Mutating a minibinder against an SMI1 / KNR4 family protein

The target is an SMI1 / KNR4 family protein from Planctomycetia.

Target sequence: MMGALNEKILAAVLAHEDTNLSPPATVKAIDAFEKKHNFRFPLSHREFLLQGNGGEVGYARLFGVGESDHMSLEWHVTEMRPELESMAQGPVMPFANDWGGSYFCYDLQKADSNGEYPVLFWNHEYSEEPEDLPLVWSDFAANFVEFLQKIIS

Starting binder: MKLDKYYERYLEEIREYLGLDEEEYERLREIYEARKGEYEAGDIDSLMRAFRQMHKELREELAR

Computed backbone of the complex, before any changes:
Amino acid sequence: MMGALNEKILAAVLAHEDTNLSPPATVKAIDAFEKKHNFRFPLSHREFLLQGNGGEVGYARLFGVGESDHMSLEWHVTEMRPELESMAQGPVMPFANDWGGSYFCYDLQKADSNGEYPVLFWNHEYSEEPEDLPLVWSDFAANFVEFLQKIIS
Amino acid sequence: MKLDKYYERYLEEIREYLGLDEEEYERLREIYEARKGEYEAGDIDSLMRAFRQMHKELREELAR
């Protein structure tokens, strides 16, 4: 069950003092989200959801699948994805935020050969003035595994 | 400083997430307003460290 998300990285995440995950997601809930939004989780992220359905991980708040509330992917996709994409060069999928109102998103047009996406950071503080908009997006990580490693450092 | 609409939305989410009463929520707002300008724009590591510190301070205050 841990092909793309190796046991060492998962153990480091689970041992981190700032990790607090919800119980594991079900395969049914993951598949329902993918079907509804025509999206496929990177295998590493899917494996992670099966260990814990979102929650606090280091410096980030990861969203889960299932009921639409402020901790769910469904809620944040519904509430923010159109606005995020209006400022993006292509389709993005928000999957986490910082503790201050900014978002981590997959760059969906740049899947690698294994179906993993780069992770971009959307900084809401650059969204207020037109002259700042070119700075609103930045590269954060090459994939979900690197994202996890960075937010627990 | 005036917080933008994304900070305001985020603070309401945290209020619900942590179950803050009105006094605790006002304390959270004060912490964010005081710290908003302490990190370098465009430095993601600096930003994340600042927000982690603010959350640690809040949790310490709520525990007392």

All structures and outcomes here come from computation, with no affinity measured.

1. With Y6E+E16R+Y32F, the binder is predicted to bind far less tightly than its parent, the starting design. In the parent, Y6 on helix 1 nestles among target M80, E83, W122 and H124, E16 rests on target H70, and Y32 hydrogen-bonds to the backbone of target W99. The variant cannot be placed reliably. A carboxylate at position 6 plausibly suits that partly nonpolar, partly acidic patch poorly, but any of the mutations could contribute.

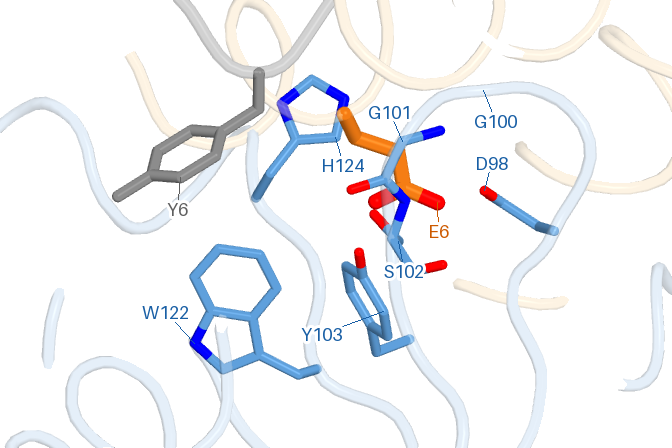
Y6E laid onto the parent's pose, with the old side chain gray, the new one orange, and target residues including W122 and H124 blue. Here and below, any dashes link polar atoms that lie close in one sampled model; the text counts only contacts that most of the models share.

2. Computed against the parent, M1V+K2R+R52H is strongly positive for binding and becomes the new parent. On helix 3, R52 forms a salt bridge with target D18 and a hydrogen bond with target Y59. H52 instead fits among target D18, G58, Y59 and W99, hydrogen-bonding to the G58 backbone. A compact polar ring may suit this site, although it is not tested apart from the mutations at positions 1 and 2, which make no lasting contact.

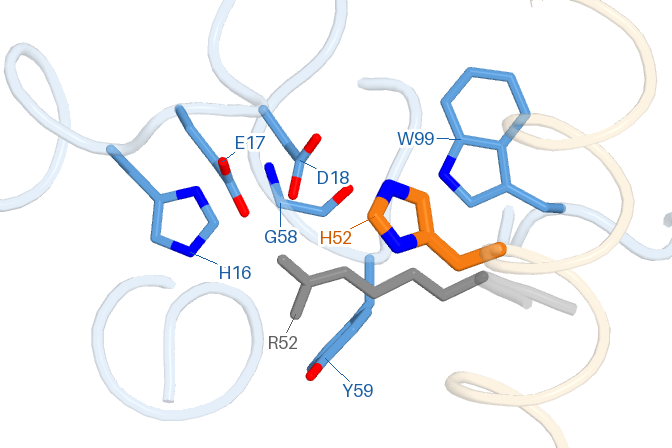
R52H with target D18, G58, Y59 and W99.

3. Scoring E13L+I14L+E16D predicts much poorer binding, with no dependable pose. Leucine cannot keep the salt bridge from binder E13 to target R61, and aspartate shortens the side chain reaching target H70. Binder I14 only grazes the target in the parent. The lost charge pair is one possible cause.

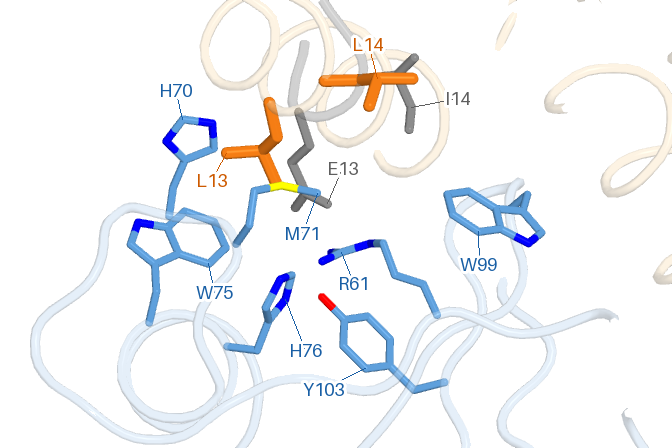
E13L+I14L with target R61, H70 and W99.

4. With Y7F+Y39F+H52K, modelled binding is much weaker. F7 loses tyrosine's contacts with target H124 and E125, while position 39 has no steady partner before or after. K52 gains a salt bridge to target E56 but gives up the backbone bond to target G58. Hydrogen bonds from binder Y32 and R49 also disappear, so the new charge pair apparently cannot offset the combined losses.

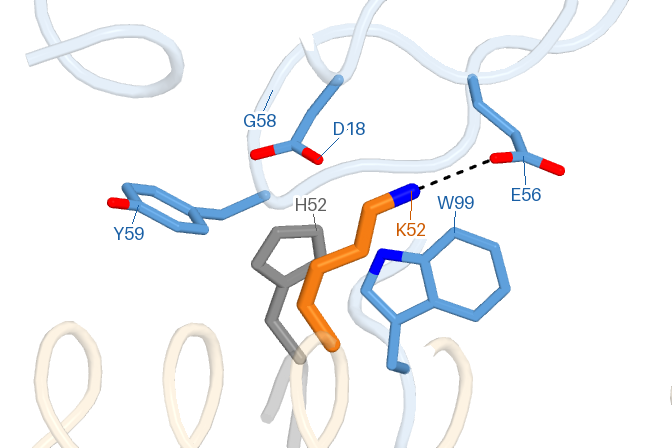
H52K with target D18, E56, G58, Y59 and W99.

5. The computed effect of I44P on binding is negative. I44, near the start of helix 3, lies against target F121 and F140, whereas proline reaches only F121. The backbone of binder G42 also loses its hydrogen bond to target Y126. In this parent, those losses probably account for the cost.

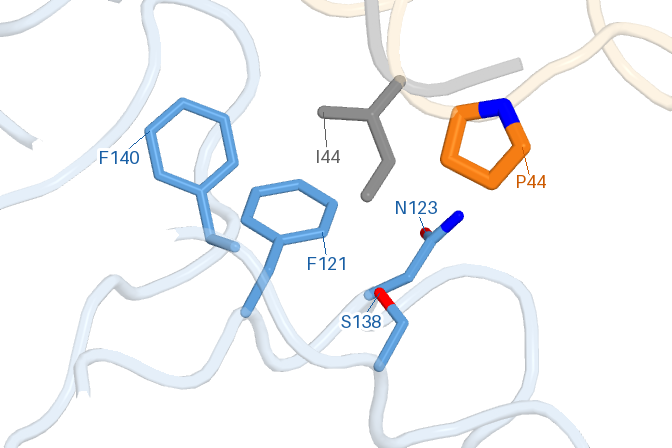
I44P with target F121 and F140.

6. Scoring Y10M+D45E+H55F predicts better binding, and the mutations are carried forward. M10 gives up tyrosine's backbone bond to target W99 but stays against that residue and reaches target R61. Unlike the shorter D45, E45 reaches target F140 and pairs with target K150. F55 keeps histidine's contact with target W99, which binder I14 and Y17 now also cover. A more nonpolar surround for the tryptophan may help, though no mutation is isolated.

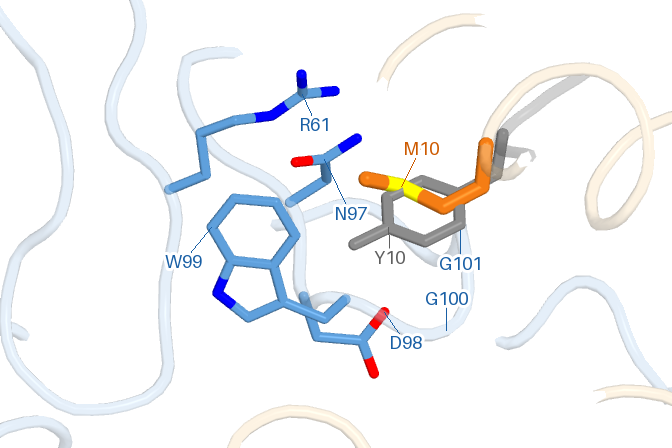
Y10M with target R61, W99 and G101.

7. With E40I+E45L+M48F, the binder is expected to hold less tightly. I40 merely brushes target Y126, and L45 stays on target F140 but cannot pair with target K150. F48 keeps most of methionine's neighbors while losing target Y59. A rigid ring may fit poorly here, but its effect is entangled with the other changes.

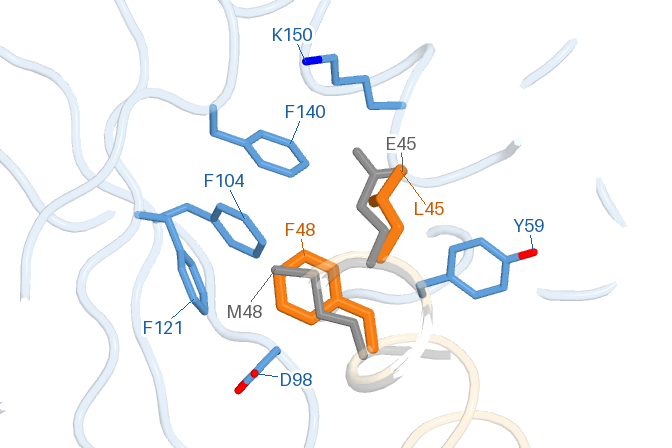
M48F+E45L with target Y59, F104, F140 and K150.

8. Computed against the parent, Y39F+R49Y+F55M is negative for binding. The binder adopts a different pose, in which position 39 leaves target E125 and position 49 leaves target Y59 and S153. M55 only skims target D18, where F55 lay against target W99. With the whole binder moved, cause and consequence are hard to separate.

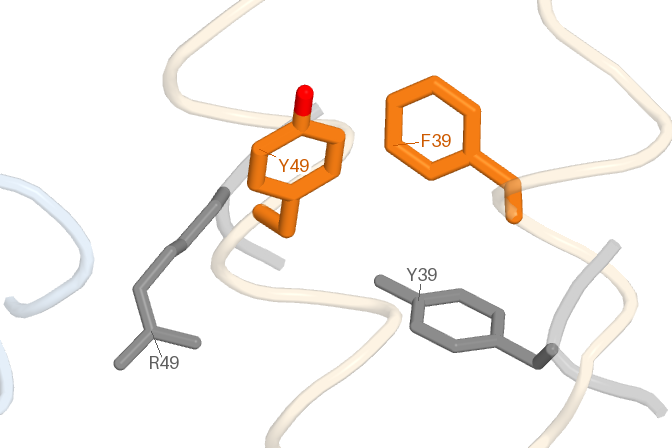
Y39F+R49Y, with the parent laid onto the new pose and no target residue near enough to draw.

9. Scoring Y17K predicts poorer binding. Y17 hydrogen-bonds to target E56 and leans on target W99, while lysine makes only glancing contact with target N20 and E56. This single mutation suggests that the ring and hydroxyl are worth more than a positive charge near the acid.

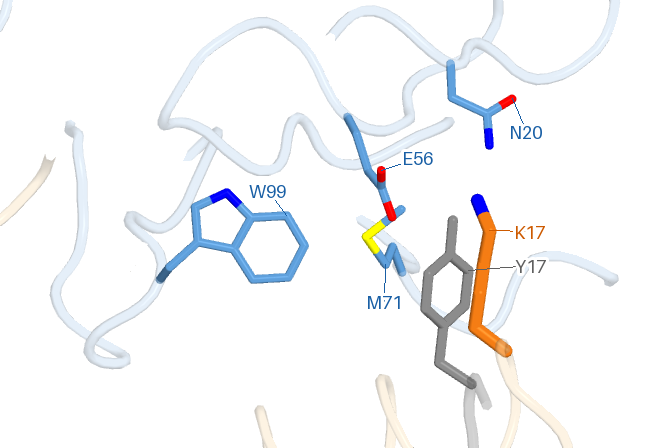
Y17K with target N20, E56, M71 and W99.

10. With E45P, predicted binding is far weaker, and no trustworthy pose emerges. The mutation removes the glutamate that meets target F140 and K150. Proline also lacks an amide hydrogen and restricts the backbone, so it may disturb helix 3 at this position.

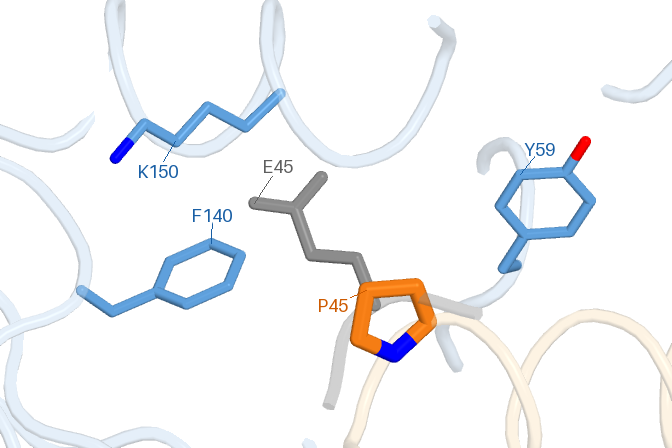
E45P with target Y59, F140 and K150.

11. The computed outcome of Y7H+Y39F+R49Y is about flat for binding, so the parent stays. H7 hydrogen-bonds to target H124 in place of target E125, which F39 scarcely reaches. Y49 keeps target Y59 but loses target S153. Elsewhere, binder D4 and Y32 lose hydrogen bonds, while binder F51 gains target H124 and binder K56 pairs with target E17. Gains and losses seem to cancel.

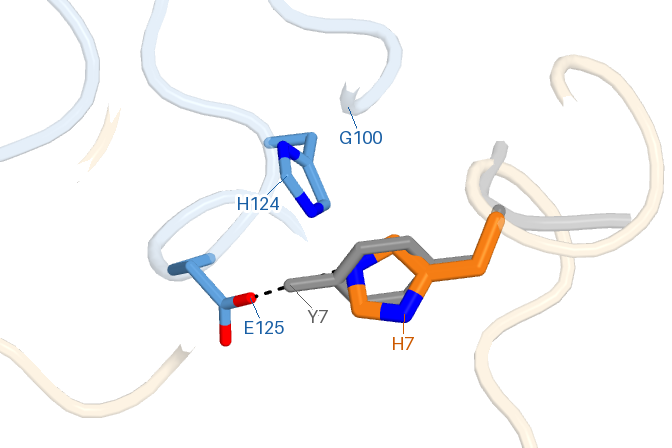
Y7H with target G100, H124 and E125.

12. Scoring Y6E+I44R+R49D predicts much poorer binding and leaves the pose uncertain. Charges replace both the Y6 ring beside target M80 and W122 and the I44 side chain on target F121, and the charge beside target Y59 is reversed. Burying charge against nonpolar surfaces is generally costly, which may explain the drop.

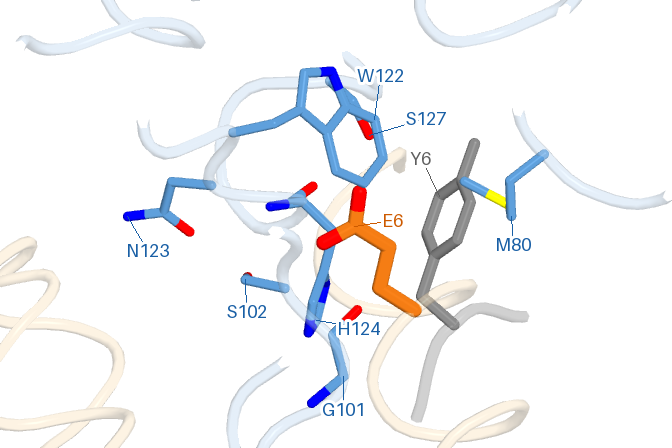
Y6E laid onto the parent's pose, with target M80, W122 and H124.

13. With I44P, the current parent is predicted to bind more tightly, and the proline is kept. Both side chains touch target F121, while binder Y39 loses target E125 and binder E45 loses its salt bridge, so the contacts do not explain the gain. However, the contacts this mutation cost in variant 5 are already absent from this parent, which may make proline easier to accept.

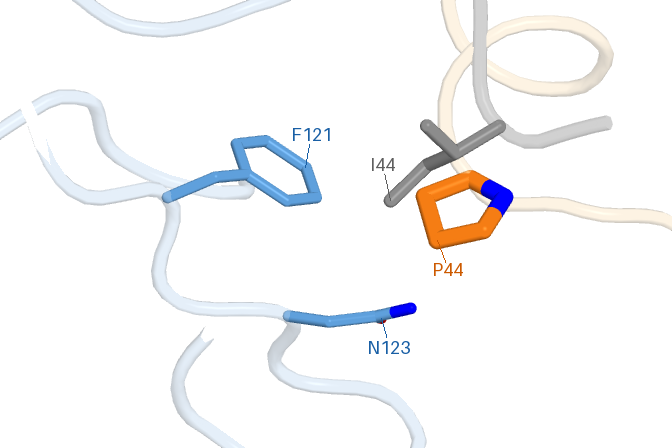
I44P with target F121 and N123.

14. Computed against that parent, Y7G+M48A+R49Q is positive for binding and is carried forward. G7 gives up nearly all of tyrosine's contacts, A48 and Q49 retain only target Y59, and binder K5 loses its salt bridge to target E83. In return, binder P44 reaches target F140 and binder L47 meets target F121. Smaller side chains may let helix 3 settle better against these rings.

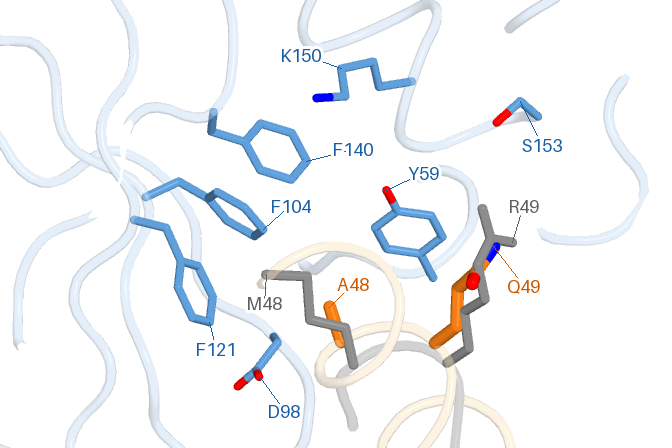
M48A+R49Q with target Y59, F104, F121, F140 and S153.

15. Scoring D4T+Y32A+Q49R predicts poorer binding. T4 keeps the hydrogen bond to target H124 and removes a like charge near target E128, and R49 regains the backbone of target S153. Against these apparent gains, A32 cannot bond to target W99, and binder L47 leaves target F121. Variant 11 loses the same Y32 bond without net harm, so the missing ring or altered packing may matter more.

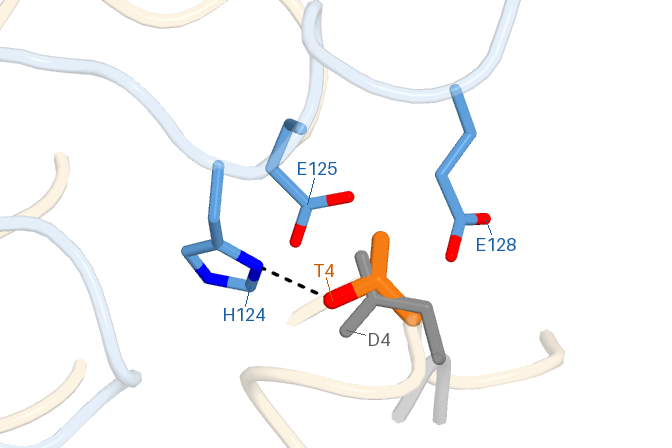
D4T with target H124, E125 and E128.

16. With Y6Q+A48W+H52L, modelled binding falls sharply, and the binder finds no convincing placement. Q6 removes the ring beside target W122, W48 adds considerable bulk near target Y59, and leucine lacks the polar ring with which H52 meets target G58. Any of these could be damaging.

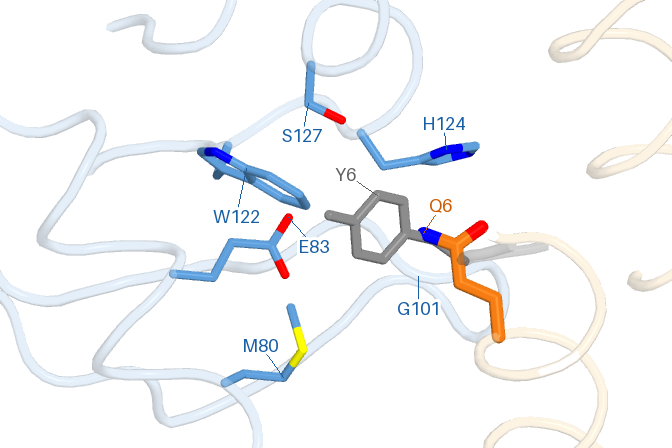
Y6Q with target M80, E83, W122 and H124.

17. The computed effect of E16L+A48Y+K56T is strongly negative for binding, again without a reliable pose. The mutations remove the side chains that hydrogen-bond to target H70 and pair with target D18. They also put another aromatic ring at position 48, as in variants 7 and 16, which suggests crowding without proving it.

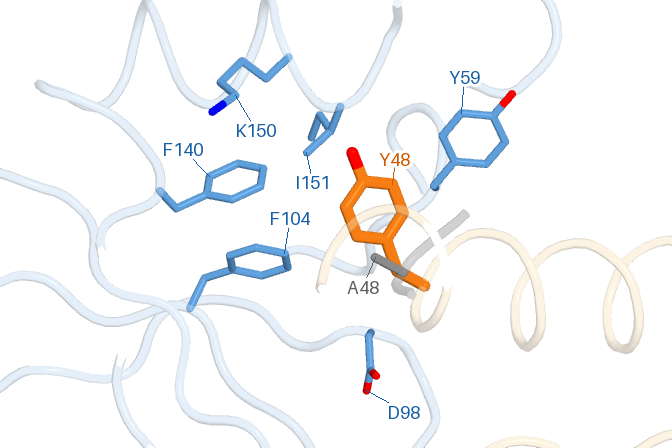
A48Y with target Y59, D98, F104 and F140.

The best design overall is variant 14, which carries M1V+K2R+Y7G+Y10M+I44P+D45E+M48A+R49Q+R52H+H55F. Its interface is modelled with confidence, and it is predicted to bind far better than the starting design.

Final binder: VRLDKYGERMLEEIREYLGLDEEEYERLREIYEARKGEYEAGDPESLAQAFHQMFKELREELAR

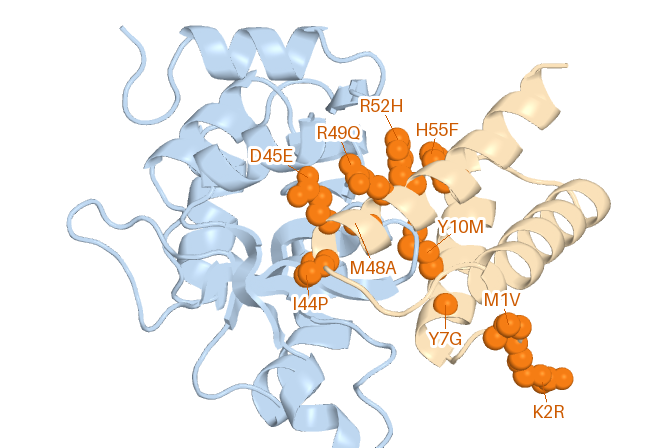
The final complex, with the target pale blue, the binder pale orange and the side chains that differ from the start as orange spheres.

The predictions favor a binder that surrounds target W99 with nonpolar and aromatic side chains, here M10, I14, Y17, F51 and F55, while Y32 bonds to its backbone. Beside these, they favor a compact polar ring at position 52 that reaches the backbone of target G58. Tyrosine suits binder positions 6 and 17, where it combines packing with hydrogen bonds to target E83 and E56, respectively. Binder E13, K36, K56 and R59 supply charges complementary to target R61, E125, D18 and E56.

Along target Y59, F121 and F140, the predictions favor small residues at binder positions 44 and 48 with leucine at 47, although proline at 44 helps only in the later parent. They disfavor lysine at 17 and proline at 45, each tested alone. Less certainly, because the evidence comes from combined mutations, they also argue against aromatic bulk at 48, glutamate or glutamine at 6, and lysine or leucine at 52.